Reading a minibinder's interface with an RES domain protein

The starting design is a 78-residue minibinder that lays three helices and a short tail against its target, a bacterial RES domain-containing protein.

Target sequence: MSNNFAYPTTQLHWPDSCRLIPSRFPPISLFERVCQAADLDLVFAIEAIGNPRLRDEVGELSLVPAEQRLSGPGCSAIMAAFTHLNPDGSRFSDGSYGVYYAAADLDTAVAEVSYHQARFLACTQEAAIDVDMRCYRVTVSATLHDLRGLGSAPKHRALRAVYDPLSYAASQALGAQLRAAGSLGLVYDSVRKPGGQCLGLFNPQAATPPARQAEHVTLRWDGTGIHEWYLKSGHHRI

Starting binder sequence: ARAALEEVLAIAQQIYDAMSRDPDSPETLRLALRLLREILRRVRAILEAGDFESEEERREIVREIRRLFHFMFSGGNW

Computed backbone of the complex, before any changes:
């Protein structure tokens, strides 16, 4: 069954990982309190009628063990990835648990976010709109599983499927396996930006607060896709 | 079924009101509020029509709410 199954690990140190979050929600902690209560109650209220396993499927704060939680200044932008789950999942999660994604640099973060934001906006029937994002810089210093350079190896067919640009089935299976085994996360090559590097954290403790607000970018949705972006000096006219 | 949808509407309205208190909202907030308003309209339409039995529509509404919250607080997936 296992031959060279264990993926290599690395002691990763990214002092300024980049994660893009919509820029408008300060203070996140106040807004989060209102929305967390509603998030839980909304899911229970809507699905309780037809789904007896609802409590096992609902993403919430209780899905983050108390010892993994971060608190204090600059933690909310990190914790949000683990408490506000995407029901459609992500590359390394089927949506039943959170993953904190970040890139080594802004260009890679923009490429990754632009792809997924375009898919989200395509479902909304929105006309052209600018989506404002902020880069949060977060120190990640942790031992992570290292998938970099492995996706191009001809001997590792399963690793090629993990990097599939369209199907996340293989990567979600790997993510679930690594998380269940106690992995703090992984570092991997960006699918959306050749040469870029990404990380995905399963455990908030792999990130070192505070999340520091940095670059502000605008992604331009033209009604069918996102093909351009730019840095902003601010939202005000001079 | 009716009581559950009314609770969803009440909670979603409470979120909308909390988000709307910022008079200098950026374009991203306006997008989020517009999407939340559309969800509220769909829930109200279900309540007014009395069509409480479509489990698929209720699940889709929950997914849309969770997608919106993920967009607002998590910045999307990778």
């Amino acid at each position: 069954m296992s031959n060279n199954f264990a993926y290599p690990t690395t002691q990763l140190h990214w002092p300024d990982s980049c994660r893009l979050i919509p820029s408008r929600f300060p203070p996140i902690s106040l807004f989060e309190r209102v929305c967390q209560a509603a998030d839980l109650d909304l899911v229970f209220a809507i699905e309780a009628i037809g789904n007896p396993r609802l409590r096992d499927e609902v993403g919430e704060l209780s899905l983050v063990p108390a010892e993994q939680r971060l608190s204090g200044p600059g933690c909310s932008a990190i914790m949000a990835a683990f408490t506000h789950l995407n029901p459609d999942g992500s590359r390394f999660s089927d949506g039943s648990y959170g993953v904190y994604y970040a890139a080594a640099d802004l260009d890679t973060a923009v490429a990754e976010v632009s792809y997924h934001q375009a898919r989200f906006l395509a479902c909304t029937q929105e006309a052209a709109i600018d989506v404002d994002m902020r880069c949060y810089r977060v120190t990640v210093s942790a031992t992570l599983h290292d998938l970099r350079g492995l996706g191009s190896a001809p001997k590792h067919r399963a690793l090629r499927a993990v990097y599939d640009p369209l199907s996340y089935a293989a990567s979600q299976a790997l993510g679930a396996q690594l998380r269940a085994a106690g992995s703090l996360g992984l570092v991997y090559d960006s699918v959306r930006k050749p040469g870029g590097q990404c990380l995905g954290l399963f455990n908030p403790q792999a990130a070192t607060p505070p999340a520091r607000q940095a670059e502000h970018v605008t992604l331009r949705w033209d009604g069918t896709g996102i093909h351009e972006w730019y840095l902003k000096s601010g939202h005000h006219r001079i | 079924a009716r009581a559950a949808l009314e609770e969803v509407l009440a909670i979603a309205q409470q979120i909308y009101d909390a988000m709307s208190r910022d008079p200098d909202s950026p374009e991203t907030l306006r997008l989020a509020l517009r999407l939340l308003r559309e969800i509220l309209r769909r829930v109200r339409a279900i309540l007014e029509a009395g069509d409480f039995e479509s489990e698929e529509e209720r699940r889709e509404i929950v997914r849309e709410i969770r997608r919106l919250f993920h967009f607002m607080f998590s910045g999307g997936n990778w």

The binder's first helix rests on the target's Leu42 and Ile46, its second reaches Phe25 and Glu126, and its third crosses His84, Pro87 and Phe120. The tail ends among the target's Tyr101, Ala109 and Val113. All structures and binding changes here are computational predictions, not observations.

Each variant is compared with the parent sequence, the best design so far. Replaced residues belong to the binder, and the partners they touch belong to the target.

Is the binder predicted to bind better with R67K/N77D/W78F? Arg67 pairs with Asp88, Asn77 touches Asn86 and Ser90, and Trp78 fills the pocket at Tyr101.

Result: Yes, better, and this becomes the parent sequence. Lys67 keeps the salt bridge, Asp77 hydrogen-bonds to Asn86, and Phe78 retains the pocket contacts while its backbone bonds to His116. The smaller ring may fit more easily, though the replacements share the credit.

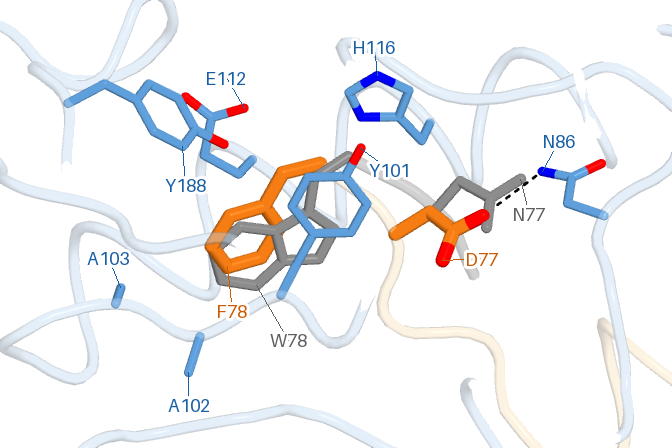
W78F and N77D near the target's Asn86, Tyr101 and His116, with old side chains gray, new ones orange and target residues blue. Only one of the repeated predictions is pictured each time, with dashes for its possible hydrogen bonds; a bond that most other predictions lack is treated as absent in the text.

True or false: F71R/D77N/F78W would boost predicted affinity. Phe71 lies against Gln117 and Phe120, Asp77 bonds to Asn86, and Phe78 occupies the pocket.

Result: False; modelled affinity falls sharply, and no reliable pose emerges. Asn77 and Trp78 were accommodated in the starting design, so suspicion falls on the charge that Arg71 brings to a nonpolar contact.

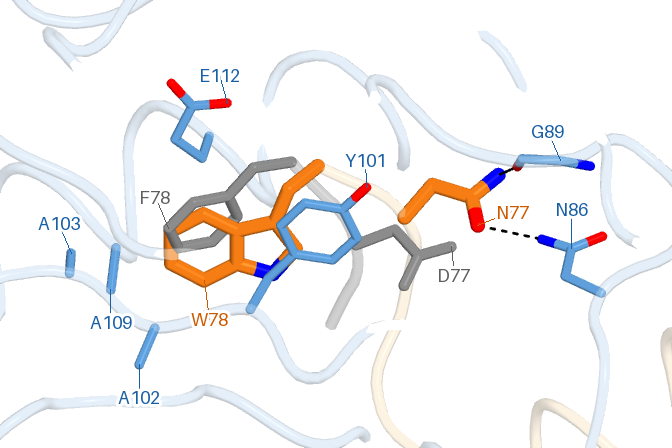
F78W and D77N beside the target's Asn86, Tyr101 and Ala109.

Rate D22H/E27D/F73L: helps, hurts, or neutral? Asp22 has no lasting partner, Glu27 touches Ile129 and the Asp130 backbone, and Phe73 meets Phe31, Cys35 and His84.

Result: It helps predicted binding and is carried forward. His22 reaches Pro26, Asp27 keeps the backbone bond despite Asp130's like charge, and Leu73 still meets Phe31 and His84. The binder's Met19 also gains Phe31, so closer packing there may contribute.

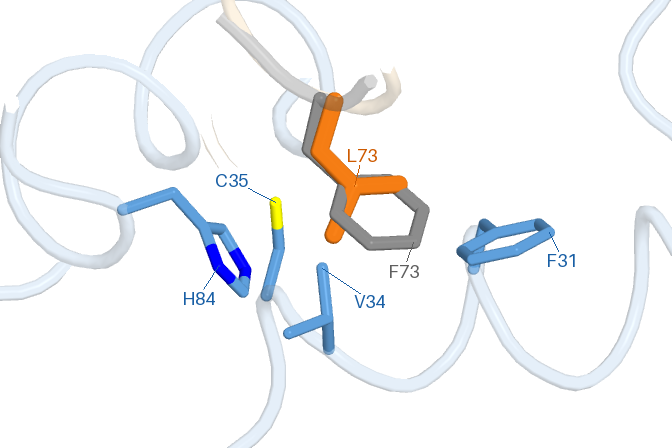
F73L among the target's Phe31, Cys35 and His84.

Does D27E/L73F/F78W improve modelled binding? Asp27 sits against Ile129 and Asp130, Leu73 against Phe31 and His84, and Phe78 in the pocket.

Result: No, it is worse. The larger side chains keep most partners, but position 78 loses its backbone bond to His116, and the binder's Met19 and Met72 leave Phe31. Extra bulk may hold the surfaces apart.

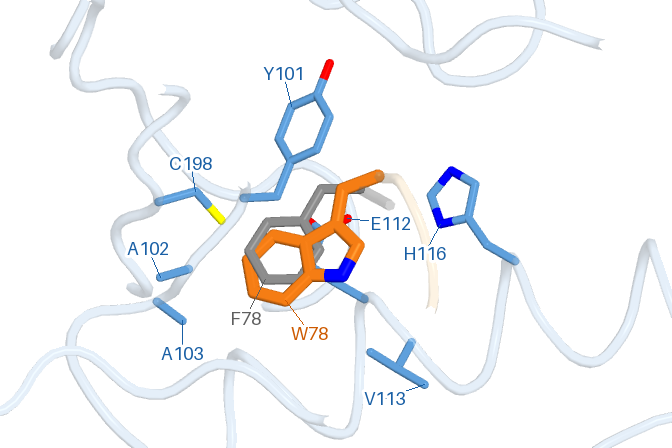
F78W beside the target's Tyr101, Val113 and His116.

True or false: T28S/F71E/L73F would raise computed affinity. Thr28 contacts Phe25 and Val131, Phe71 contacts Phe25, Gln117 and Phe120, and Leu73 contacts Phe31 and His84.

Result: False; computed affinity goes down. Ser28 only grazes the target, Glu71 bonds to Gln117 but leaves Phe25, and Phe73 loses Phe31. Reduced nonpolar packing is a plausible shared cause.

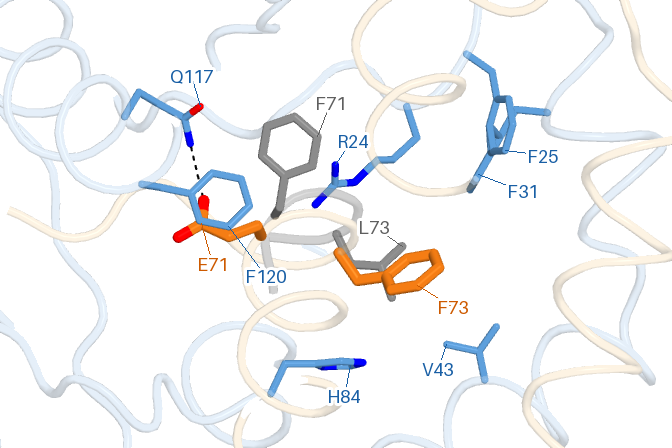
L73F and F71E near the target's Phe31, His84, Gln117 and Phe120.

Would M19F help, hurt, or be neutral? Met19, in the first helix, touches Phe31.

Result: It helps in the model and joins the parent sequence. Phe19 keeps Phe31 and adds Phe25 and Pro26. A broad, rigid ring probably covers this cluster of target rings better than a flexible methionine.

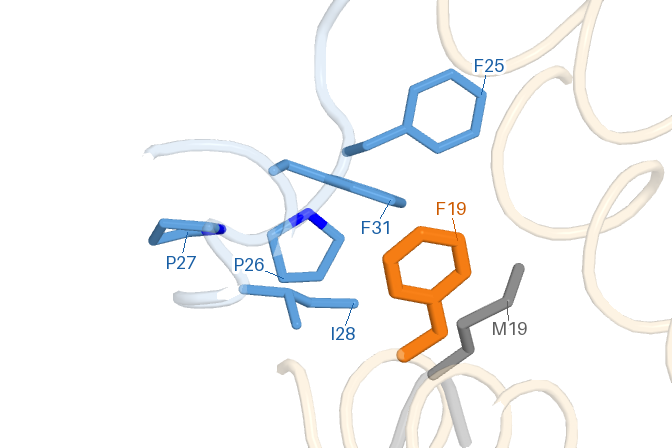
M19F beside the target's Phe25, Pro26 and Phe31.

Is binding expected to improve with R66M? Arg66, in the third helix, forms a salt bridge with Glu47 and leans on Pro87.

Result: No, it is predicted to stay about the same, so Arg66 remains. Met66 keeps only Pro87, while the binder's Lys67 pairs with Asp88. The Glu47 bridge may be worth little, or the new pair may offset its loss.

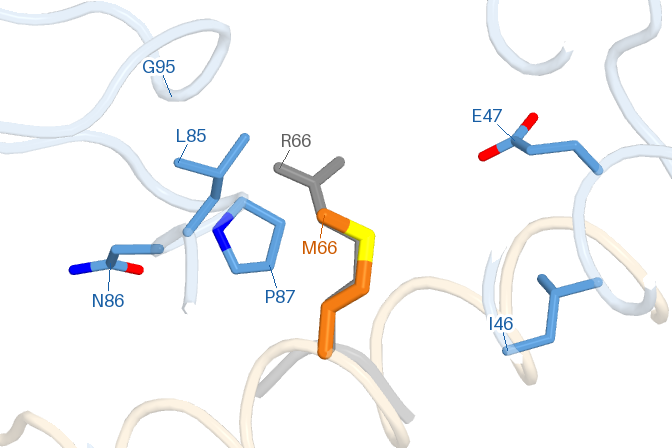
R66M near the target's Glu47 and Pro87.

True or false: F71Q would strengthen predicted binding. Phe71 nestles against Pro22, Gln117 and Phe120.

Result: False; predicted affinity drops steeply. Gln71 bonds to Gln117 and still touches Phe120, but loses Pro22. This lone replacement suggests that a hydrogen bond cannot make up for the ring's nonpolar surface, consistent with the arginine and glutamate variants.

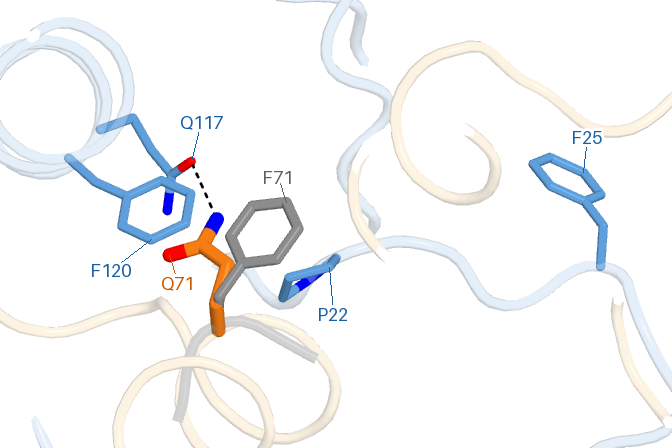
F71Q among the target's Pro22, Gln117 and Phe120.

Rate R34E/M72E/F78N: helpful, harmful, or neutral? Arg34 pairs with Glu126 and bonds to the Thr124 backbone, Met72 touches Phe25, and Phe78 fills the pocket.

Result: Very harmful to predicted binding, leaving no dependable pose. Glu34 could repel Glu126, while Glu72 and Asn78 bring polar groups to greasy sites. Any of these could be responsible.

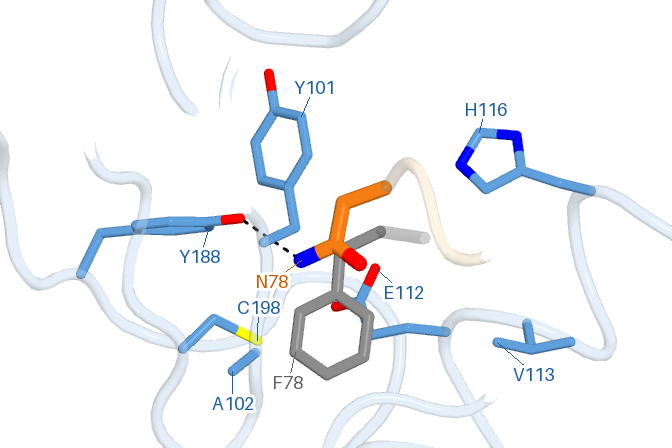
F78N near the target's Tyr101, Val113 and Cys198.

Does the model favor D27E/K67R/S74A? Asp27 touches Ile129 and Asp130, Lys67 touches Pro87 and Phe120, and Ser74 hydrogen-bonds to Arg19 beside Ala80.

Result: No, predicted binding is far worse. Glu27 keeps its backbone bond to Asp130, Arg67 pairs with Asp88, and Ala74 bonds to Arg19 only through its backbone. Losing the serine hydroxyl may matter, but the contacts hardly explain so large a fall.

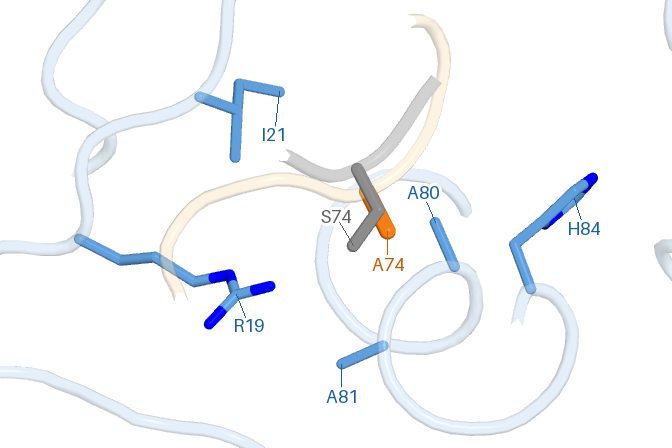
S74A beside the target's Arg19 and Ala80.

True or false: L5Y would increase modelled affinity. Leu5, early in the first helix, rests on Ile49.

Result: False; modelled affinity goes far down. Tyr5 finds no stable partner, the binder shifts, and its Glu7 and Val8 leave the target's Ala45. The long ring probably cannot fit where leucine sat.

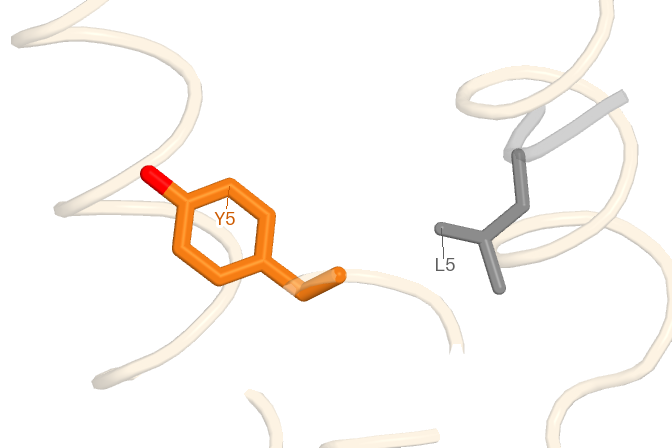
L5Y, with the old binder overlaid on the new pose and no target residue near enough to draw.

Does V62I/F69P/H70I help, hurt, or change nothing? Val62 touches Ile46 and Ile49, Phe69 touches Leu42 and Ile46, and His70 bonds to the His84 backbone beside Leu85.

Result: It hurts predicted binding badly, and the placement becomes uncertain. Proline likely disrupts the third helix, and isoleucine cannot reproduce histidine's side-chain bond, though neither effect is isolated.

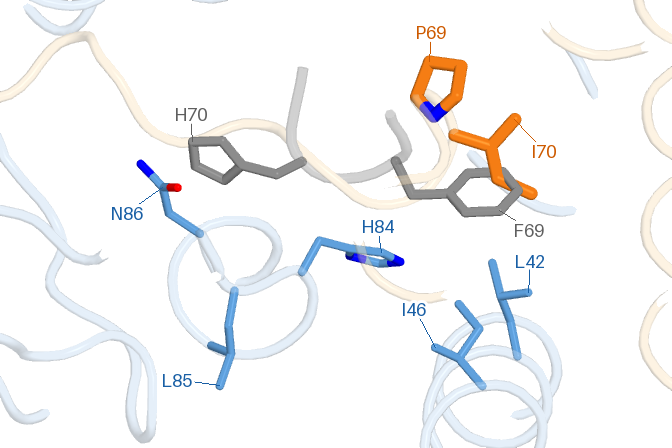
H70I and F69P, overlaid on the parent's pose, near the target's Leu42, Ile46 and His84.

Is the binder predicted to hold more tightly with F19W/R30M/L31I? Phe19 covers Phe25, Pro26 and Phe31, Arg30 pairs with Glu126, and Leu31 touches Thr124 and Glu126.

Result: No, much less tightly in the model. Trp19 leaves both phenylalanines for Ile28 and Ile49 while keeping Pro26, Met30 forfeits the salt bridge, and Ile31 moves to Phe120 and Leu121. The first helix changes partners too, suggesting a wider misfit.

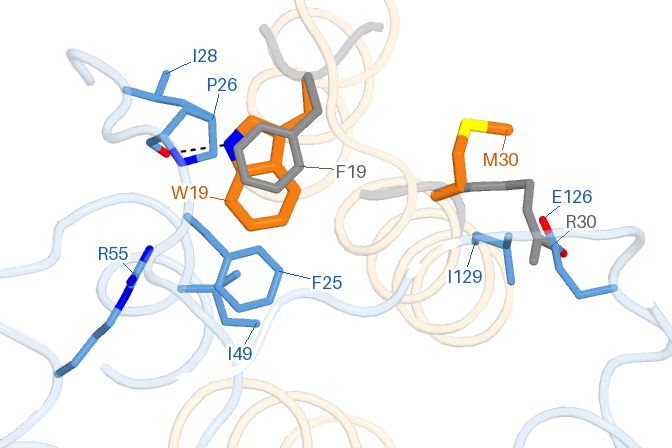
F19W and R30M, with the old binder overlaid on the new pose, near the target's Pro26, Ile28 and Glu126.

True or false: L29R/H70F/L73E would lift predicted affinity. Leu29 lies on Phe25 and Pro26, His70 bonds to the His84 backbone, and Leu73 meets Phe31 and His84.

Result: False; predicted affinity plunges, with no trustworthy pose. Charges at nonpolar contacts are a likely problem, as is the loss of histidine's hydrogen bond.

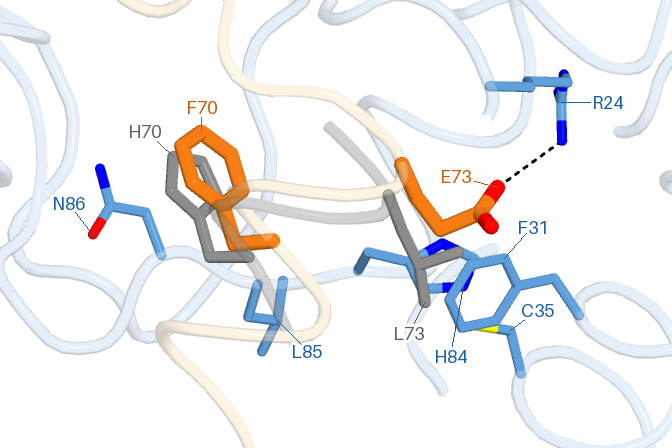
L73E and H70F near the target's Phe31, His84 and Leu85.

Rate L35I: helps, hurts, or neutral? Leu35, in the second helix, only brushes Phe120 and Thr124.

Result: Neutral for predicted binding, so Leu35 stays. Ile35 just skims Phe120, and such a marginal contact probably contributes little with either shape.

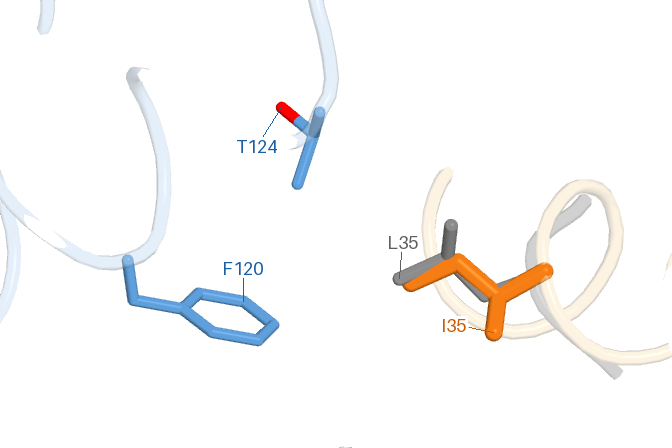
L35I beside the target's Phe120 and Thr124.

Does computed binding improve with A1F/F69Y/F71R? Ala1 lightly touches Pro52, Phe69 rests on Leu42 and Ile46, and Phe71 meets Pro22, Gln117 and Phe120.

Result: No, it is far worse, and the model settles on no clear pose. Arg71 is again suspect, although Tyr69 also brings a hydroxyl to a nonpolar patch.

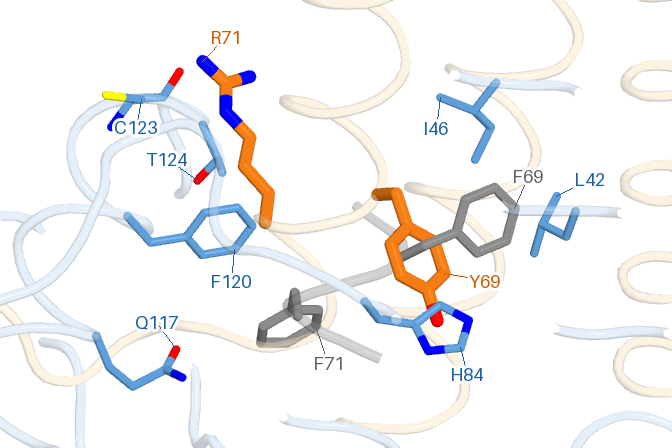
F71R and F69Y, overlaid on the parent's pose, near the target's Leu42, Ile46 and Phe120.

The best design overall carries M19F/D22H/E27D/R67K/F73L/N77D/W78F. It has a confidently modelled interface and is predicted to bind far better than the start.

Final binder sequence: ARAALEEVLAIAQQIYDAFSRHPDSPDTLRLALRLLREILRRVRAILEAGDFESEEERREIVREIRKLFHFMLSGGDF

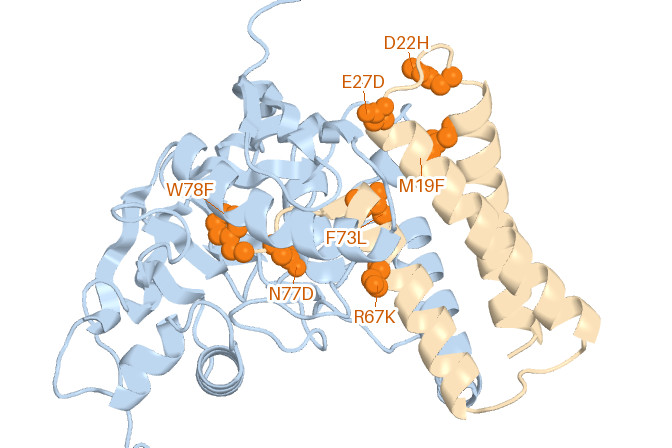
The final complex, with the target pale blue, the binder pale orange and side chains changed from the start as orange spheres.

For this target, the predictions favor well-fitted nonpolar side chains. Single replacements give the clearest evidence: phenylalanine at binder position 19 for the target's Phe25, Pro26 and Phe31, phenylalanine at 71 for Pro22 and Phe120, and leucine rather than tyrosine at 5 for Ile49.

Grouped replacements more tentatively favor the binder's Phe78 in the Tyr101 pocket, Leu73 against Phe31, and Phe69 on Leu42 and Ile46. They also support keeping its polar links: Arg30 and Arg34 to the target's Glu126, His70 to the His84 backbone, Ser74 to Arg19, and Asp77 to Asn86. Binder positions 35 and 66 tolerate the replacements tried. The predictions argue against polar or charged groups at the nonpolar contacts, oversized rings, and proline within the third helix.